# Fitting a nanobody to a Paracoccus sensory transduction regulator

The target is a sensory transduction regulator from Paracoccus, possibly a single domain of the full protein. The binding site lies mostly on strands, where small and hydrophobic side chains mix with charged ones, and includes a few loop residues.

Target sequence: MAQLDHRIQADETHPIDIAEAVALRRGWEFQRMADDQIAVTIRGQWRDHALTLAWSGRDEMLRLICCFDLDPPEARMPALYQLLNLVNDEVWDGSFAFWPQQRVMVWRYGLVLSGQALAEDGQIDCMIRSAVENCERFHPSFQSACRGGEPEAALALALPVALARAA

The starting binder is a 118-residue nanobody: EVQLVESGGGLVQPGGSLRLSCAASDYISDFFWIGWYRQAPGKGREFVAAIILNIKTEYADSVKGRFTISRDNSKNTVYLQMNSLRAEDTAVYYCAADDLEGSSYLYWGQGTQVTVSS

A model of the two together, with the target as the first chain:
């Protein structure tokens, strides 16, 4: 029988326990909603960002979702969808999707931990910061597309990575 | 399968108050988006209020200051407290929530009628 690493036992930190510890160390406001879910609020330059991390035991995945409201006129939906493709082509650590019924732009990322992989605090710290960074980076682009901007021109309004990271 | 059951609708006079309830088949803390829409006769569904990502509330401009969305995790229920009701608030009110996977799908309740009339 394979001998499990001591760190894999039930007393190893659940991914959401790690997320809570990361939020504490970073001084982020958070609320633990359940054993498998935490909500975090992080101040950005544009706004406070609300995000949720949730563990899926079925898929063995730590899911992150961050969102902001966006109310594009119906006539602007094709331009918004074109811009989404351009924006998502520039990111590796998640993706944006627009939820038309809820009128929210969402950022989602899934950290797969199947195969007995253990979450590390650096991974969770990075996925949280990346969510805020990308929302800060691209919100000017999304707002421009809603107000009539052409997709490529709207993409060019994205903040430099260095400025988004400072946020 | 997410199931949502609204209750608390009824007839109320202008200026009155009413509290709607939405009971969920799954823990309400598992929904990334849960809220209320309404539909007056002959009109489309209109957003009213939502709890988003378990920490954020949003309201339609027409109800801000009069309606409050809240939740009680122990009863697995989301509430819409409606104060200072007006005739234009007359509608069928629907509870809606995303699925537990955080996708754009919405599950809908069957609706509860609210009538504001003298």
């Amino acid at each position: 029988m394979a001998q499990l690493d001591h760190r894999i036992q039930a007393d190893e930190t659940h991914p959401i326990d790690i997320a809570e510890a990361v939020a504490l160390r970073r001084g982020w406001e958070f609320q633990r909603m359940a054993d498998d879910q935490i909500a975090v609020t992080i101040r950005g330059q544009w706004r406070d960002h609300a995000l949720t991390l949730a563990w899926s035991g079925r898929d063995e995945m730590l899911r992150l979702i961050c969102c902001f409201d966006l109310d594009p006129p119906e006539a602007r939906m094709p331009a918004l969808y074109q811009l989404l493709n351009l924006v998502n082509d520039e990111v590796w650590d998640g993706s944006f999707a627009f939820w038309p019924q809820q009128r929210v732009m969402v950022w989602r990322y899934g950290l797969v931990l199947s195969g007995q992989a253990l979450a590390e605090d650096g991974q969770i710290d990075c996925m949280i910061r990346s969510a805020v960074e990308n929302c800060e980076r691209f919100h000017p682009s999304f707002q421009s597309a809603c107000r009539g901007g052409e997709p490529e021109a709207a993409l060019a309004l994205a903040l430099p990575v260095a400025l988004a990271r400072a946020a | 399968e997410v199931q949502l059951v609204e209750s608390g609708g009824g007839l109320v006079q202008p200026g009155g108050s009413l509290r709607l309830s939405c009971a969920a088949s799954d823990y309400i803390s598992d929904f990334f988006w849960i809220g209320w829409y309404r539909q007056a006769p002959g009109k489309g569904r209109e957003f009213v209020a939502a709890i988003i990502l378990n920490i954020k509330t949003e309201y339609a401009d027409s109800v801000k200051g009069r309606f409050t969305i809240s939740r009680d995790n122990s009863k697995n229920t989301v509430y819409l407290q409606m104060n200072s009701l007006r005739a234009e608030d007359t509608a069928v009110y629907y509870c809606a929530a995303d699925d537990l996977e955080g996708s754009s799908y919405l599950y809908w309740g069957q609706g509860t009628q609210v009538t504001v009339s003298s």

All structures and effects described here are computational predictions, and none has been confirmed by experiment. Residues are numbered sequentially along each chain, without an antibody numbering scheme. Every mutation is in the binder, and each design is compared with the baseline, the best design up to that point.

## CDR3 and CDR2 contacts

Ser104→Leu is expected to hurt. In the starting design, this CDR3 serine rests against the target's Trp99. Leucine might seem a natural partner for an indole ring, but the variant has no reliable predicted pose, perhaps because there is little room for a larger side chain.

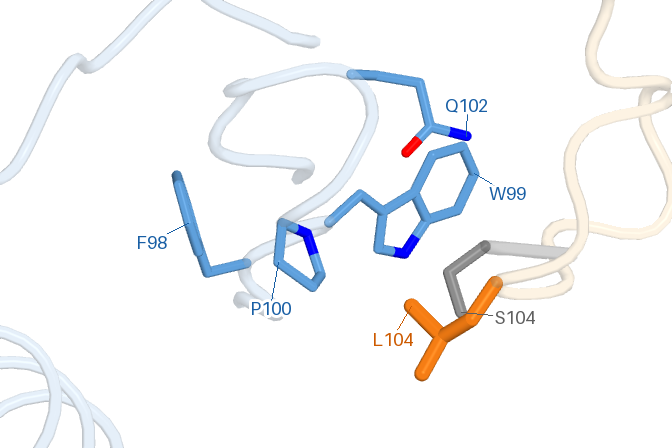
Ser104→Leu near the target's Trp99 and Gln102, with the old side chain gray, the new one orange and target residues blue. Here and below, any dashes link polar atoms that lie close in one sampled model; the description keeps to bonds found in a majority of the models.

Ile55→Asp, in CDR2, is expected to hurt badly. Isoleucine covers the target's Ala39 and Ala50, whereas with aspartate the binder cannot be placed with confidence. Two methyl groups offer a carboxylate nothing to replace the water it would lose.

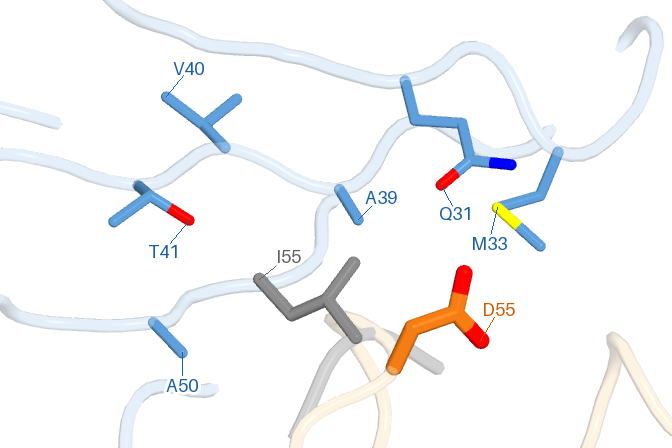
Ile55→Asp laid onto the earlier pose, near the target's Ala39, Val40 and Ala50.

Next door, Asn54→Asp is also expected to do considerable harm. The asparagine lies against the target's Met33 and hydrogen-bonds to its Gln37. Aspartate has nearly the same shape, yet the pose becomes uncertain, which suggests a need for the amide's hydrogen-bond donor or its neutrality.

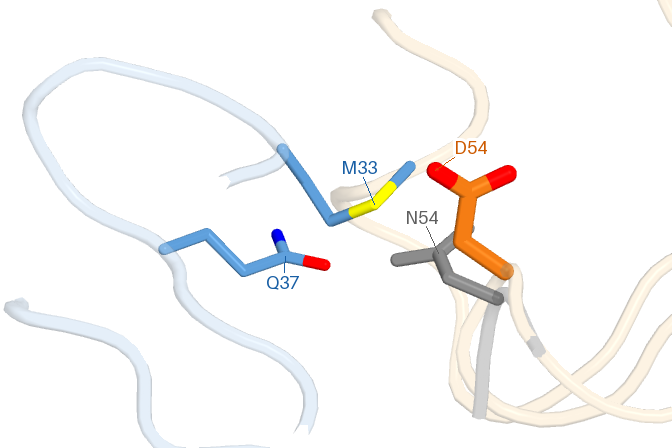
Asn54→Asp laid onto the earlier pose, beside the target's Met33 and Gln37.

## CDR1 and CDR3 contacts

With Trp33→Leu, the expected effect is a large loss. The CDR1 tryptophan leans on the target's Gln102, and no dependable pose emerges with leucine. A flat ring may support the glutamine in a way that a branched aliphatic group cannot.

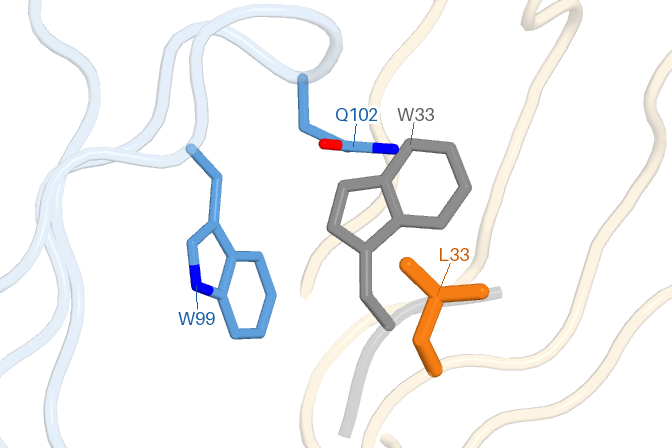
Trp33→Leu near the target's Trp99 and Gln102.

Leu100→Lys + Ser103→Thr is expected to help greatly, and this CDR3 pair enters the baseline. Leucine's backbone hydrogen-bonds to the target's Arg63, which lysine only grazes. Threonine, like serine before it, merely brushes the target's Trp99 and Arg108.

The new contacts appear elsewhere: binder Ile55 reaches the target's Val40, and binder Ser104 gains a backbone hydrogen bond to the target's Gln102. The loop may be settling differently, but neither mutation can be credited alone.

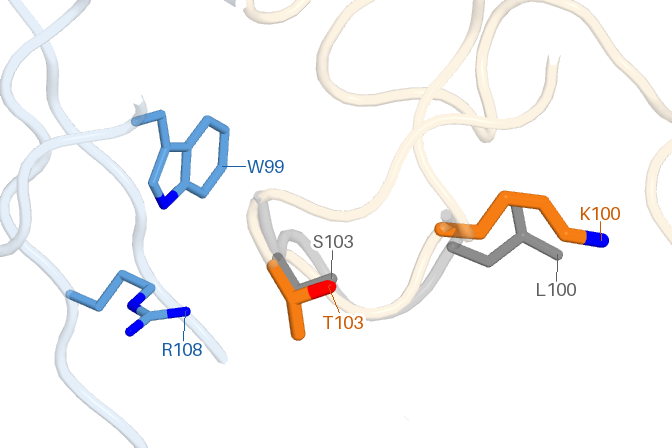
Leu100→Lys + Ser103→Thr with the target's Trp99 and Arg108.

Glu101→Ser + Gly102→Ser is expected to hurt severely. In the baseline, the glutamate forms salt bridges with the target's Arg58 and Arg63, despite lying near its Asp59, and the glycine backbone hydrogen-bonds to its Arg108. The double mutant has no trustworthy pose. Lost charge pairing, a more constrained backbone or both could be responsible.

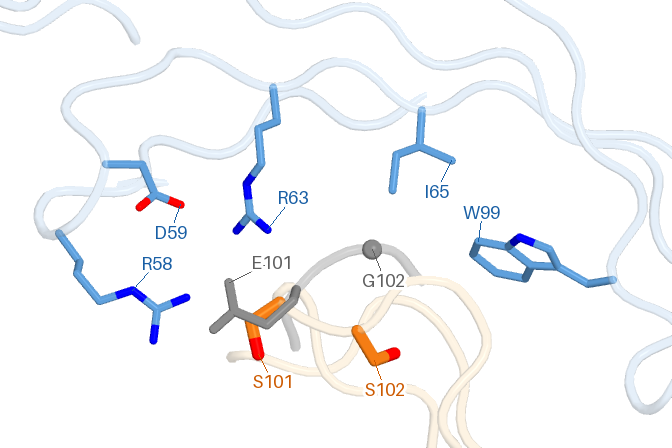
Glu101→Ser + Gly102→Ser laid onto the earlier pose, near the target's Arg58, Asp59 and Arg63.

Back in CDR1, Phe32→Glu is expected to hurt a great deal. The ring spans the target's Thr52, Ala54, Arg63 and Ile65. Glutamate could in principle pair with the arginine, but the predicted pose becomes unreliable, so covering this largely nonpolar patch probably matters more.

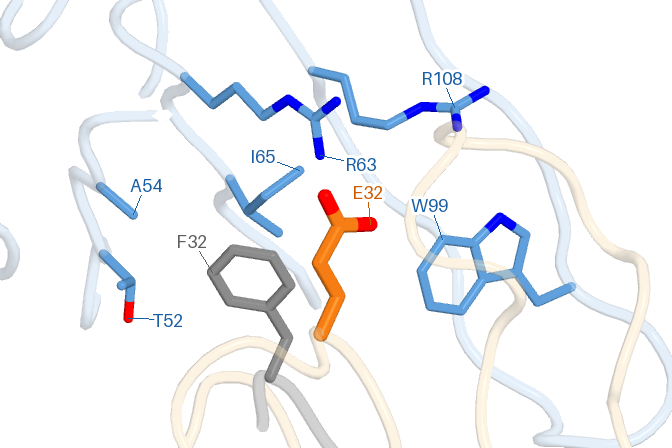
Phe32→Glu among the target's Thr52, Ala54, Arg63 and Ile65.

Trp33→Phe is expected to help, and it is carried forward. Phenylalanine keeps the contact with the target's Gln102. Set beside the leucine result, this suggests that an aromatic ring is useful here, although the contacts do not explain why the smaller ring is preferred.

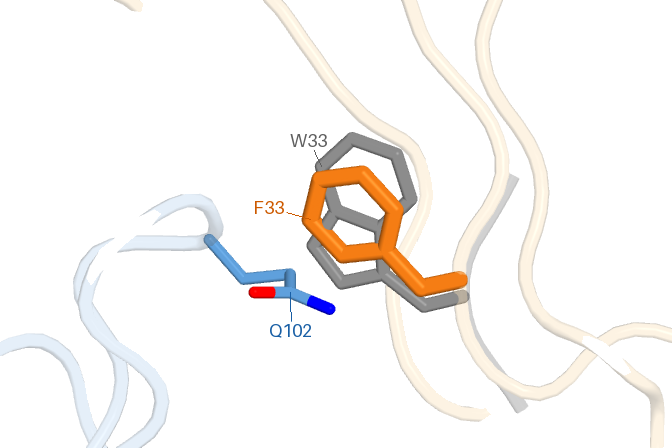
Trp33→Phe against the target's Gln102.

## The alanine patch and Gln102 of the target

Phe33→Tyr + Ile55→Val is expected to make little difference, so the baseline stands. Tyrosine still meets the target's Gln102, and valine still covers its Ala39 and Ala50. Each mutation preserves the basic character of the side chain it replaces.

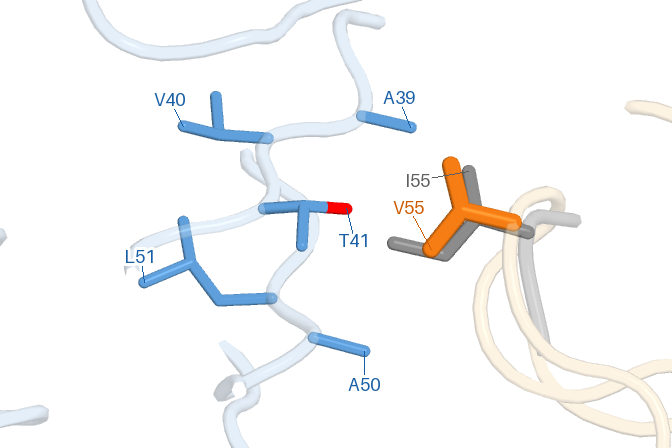
Ile55→Val near the target's Ala39, Val40 and Ala50.

Ile55→Leu is likewise expected to be neutral and is not kept. Leucine touches the same two target alanines, along with Val40. The patch appears to accept several aliphatic shapes, in contrast to its response to aspartate.

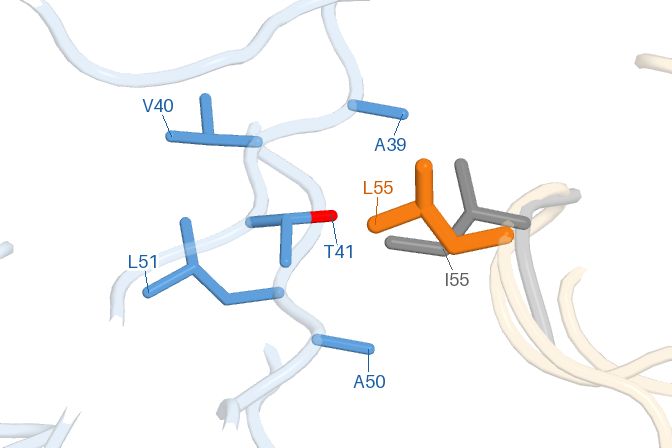
Ile55→Leu over the target's Ala39, Val40 and Ala50.

On its own, Phe33→Tyr is expected neither to help nor to hurt. The ring stays against the target's Gln102, and the hydroxyl adds no new contact. Phenylalanine remains in the baseline.

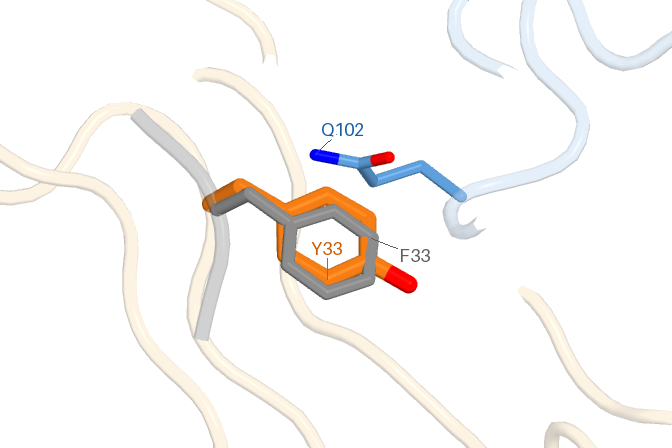
Phe33→Tyr beside the target's Gln102.

## Charged residues around the site

Glu58→Met, in CDR2, is expected to help and joins the baseline. The glutamate sits close to the target's Asp69, putting two negative charges together. Methionine instead nestles against Asp69 and the target's Val104, and binder Lys56 no longer lies near the target's like-charged Arg47. The gain plausibly combines reduced repulsion with added packing.

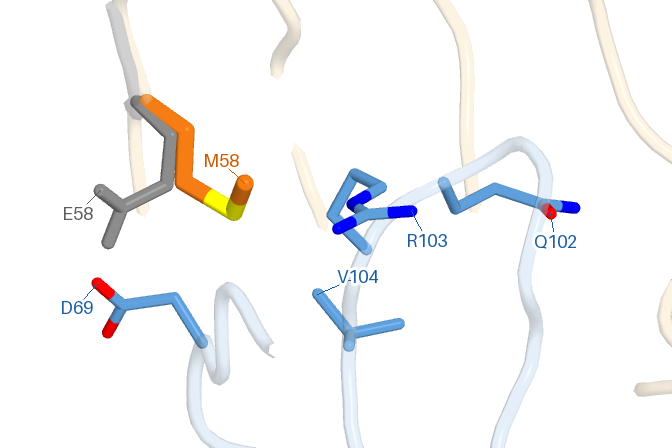
Glu58→Met near the target's Asp69 and Val104.

Lys100→Tyr is expected to hurt. Lysine makes only glancing contact with the target's Arg63, and tyrosine is similarly loose against Arg63 and Asp36. These marginal contacts do not account for the loss, and lysine stays.

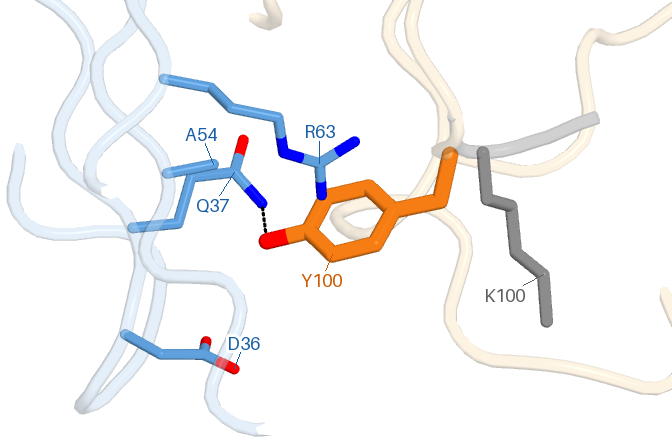
Lys100→Tyr near the target's Asp36 and Arg63.

## CDR3 along the target's Trp99 and Gln102

Leu106→Ser is expected to hurt substantially. Leucine lies across the target's Gln101 and Gln102, and with serine no convincing pose is found. Glutamine has a polar tip but also methylene groups to pack against, which serine is probably too short and polar to cover.

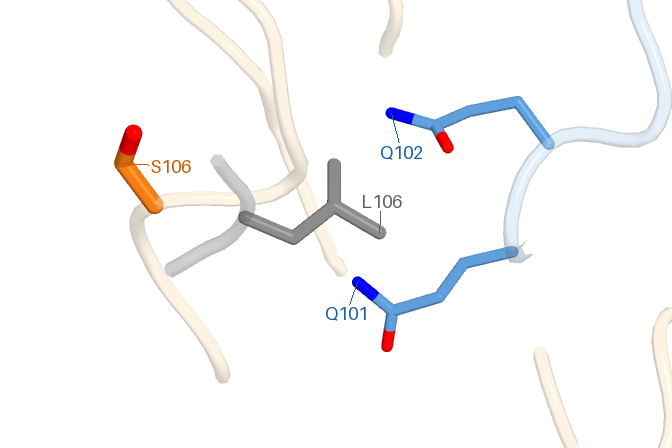
Leu106→Ser laid onto the earlier pose, beside the target's Gln101 and Gln102.

A large loss is expected from Phe33→Ile + Gly102→Leu. The design removes the ring that meets the target's Gln102 and adds bulk where the binder's backbone bonds to the target's Arg108. Its pose is uncertain, and either mutation could be the cause.

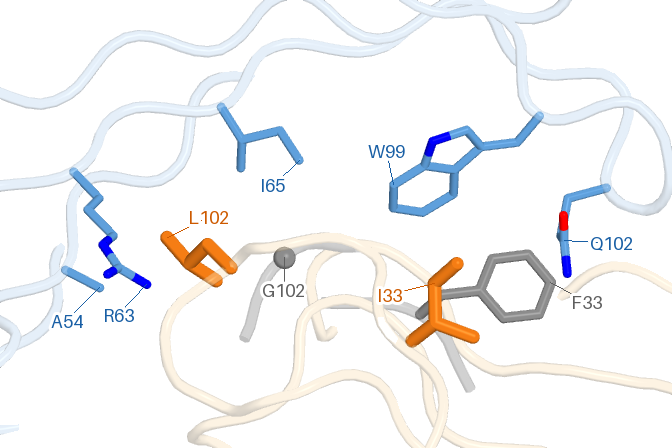
Phe33→Ile + Gly102→Leu near the target's Arg63, Ile65, Trp99 and Gln102.

Gly102→Thr alone is expected to hurt sharply. The backbone hydrogen bond to the target's Arg108 disappears, and threonine finds no consistent partner. Binder Thr103 now rests on the target's Trp99, but other parts of the interface suffer. Binder Tyr37 and Met58 lose their packing on the target's Gln101 and Val104, respectively, and binder Lys56 again approaches the target's Arg47.

All three designs that replace this glycine fare much worse. That is consistent with a loop needing either glycine's backbone freedom or its lack of a side chain.

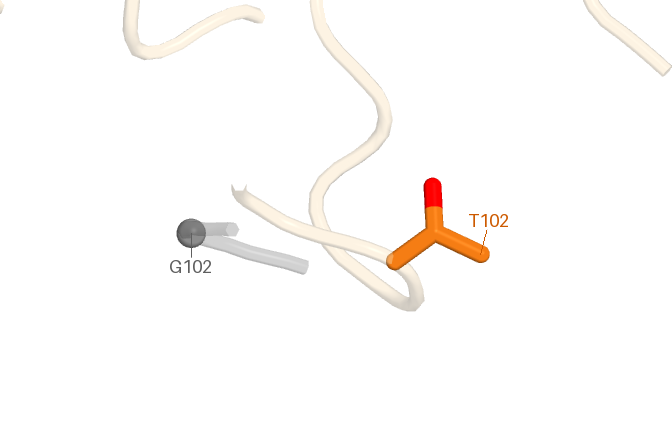
Gly102→Thr with the old binder laid onto the new pose, and no target residue near enough to draw.

Ser104→Thr is expected to hurt, so serine is retained. Threonine keeps both the contact with the target's Trp99 and the backbone hydrogen bond to its Gln102, and even adds another hydrogen bond to that glutamine. The contacts do not explain the loss, although the leucine result also points to a preference for a small residue. An extra hydrogen bond does not guarantee a better design.

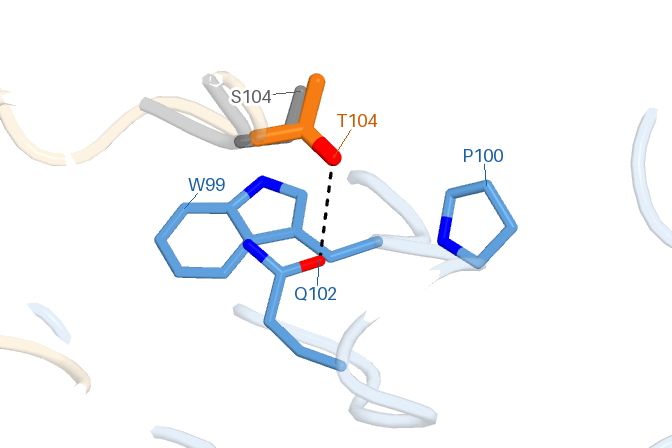
Ser104→Thr near the target's Trp99, Pro100 and Gln102.

## The interface as a whole

The best design carries Trp33→Phe + Glu58→Met + Leu100→Lys + Ser103→Thr. Together these mutations are expected to help greatly relative to the start, and the interface is predicted with confidence.

Final sequence: EVQLVESGGGLVQPGGSLRLSCAASDYISDFFFIGWYRQAPGKGREFVAAIILNIKTMYADSVKGRFTISRDNSKNTVYLQMNSLRAEDTAVYYCAADDKEGTSYLYWGQGTQVTVSS

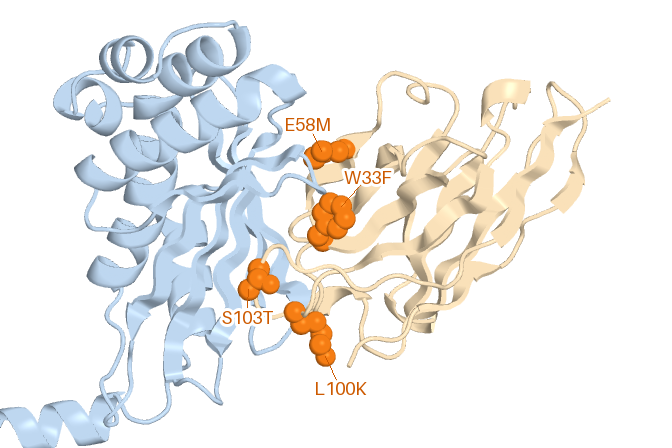
The final complex, with the target pale blue, the binder pale orange and side chains that differ from the start as orange spheres.

On the target's strands, the predictions favor nonpolar cover. Binder Phe32 lies over the target's Thr52, Ala54 and Ile65, and an aliphatic residue at binder position 55 covers the alanine patch. Binder Leu53, never varied, adds broad packing and a backbone hydrogen bond to the target's Thr52. A neutral amide at binder position 54 suits the target's Gln37, while methionine at 58 suits its Asp69 and Val104. An acidic side chain is disfavored at each of positions 32, 54, 55 and 58.

Around the target's Trp99, Gln101 and Gln102, the predictions favor a binder with phenylalanine or tyrosine at 33, a small serine at 104 and leucine at 106. They also favor keeping the binder's Lys100 and Thr103 together, with Gly102 bonded through its backbone to the target's Arg108. Binder Glu101 pairs with the target's Arg63, though its individual contribution is untested. The changes to avoid are losing the ring at 33, trimming 106 to serine, and adding bulk at 102 or 104.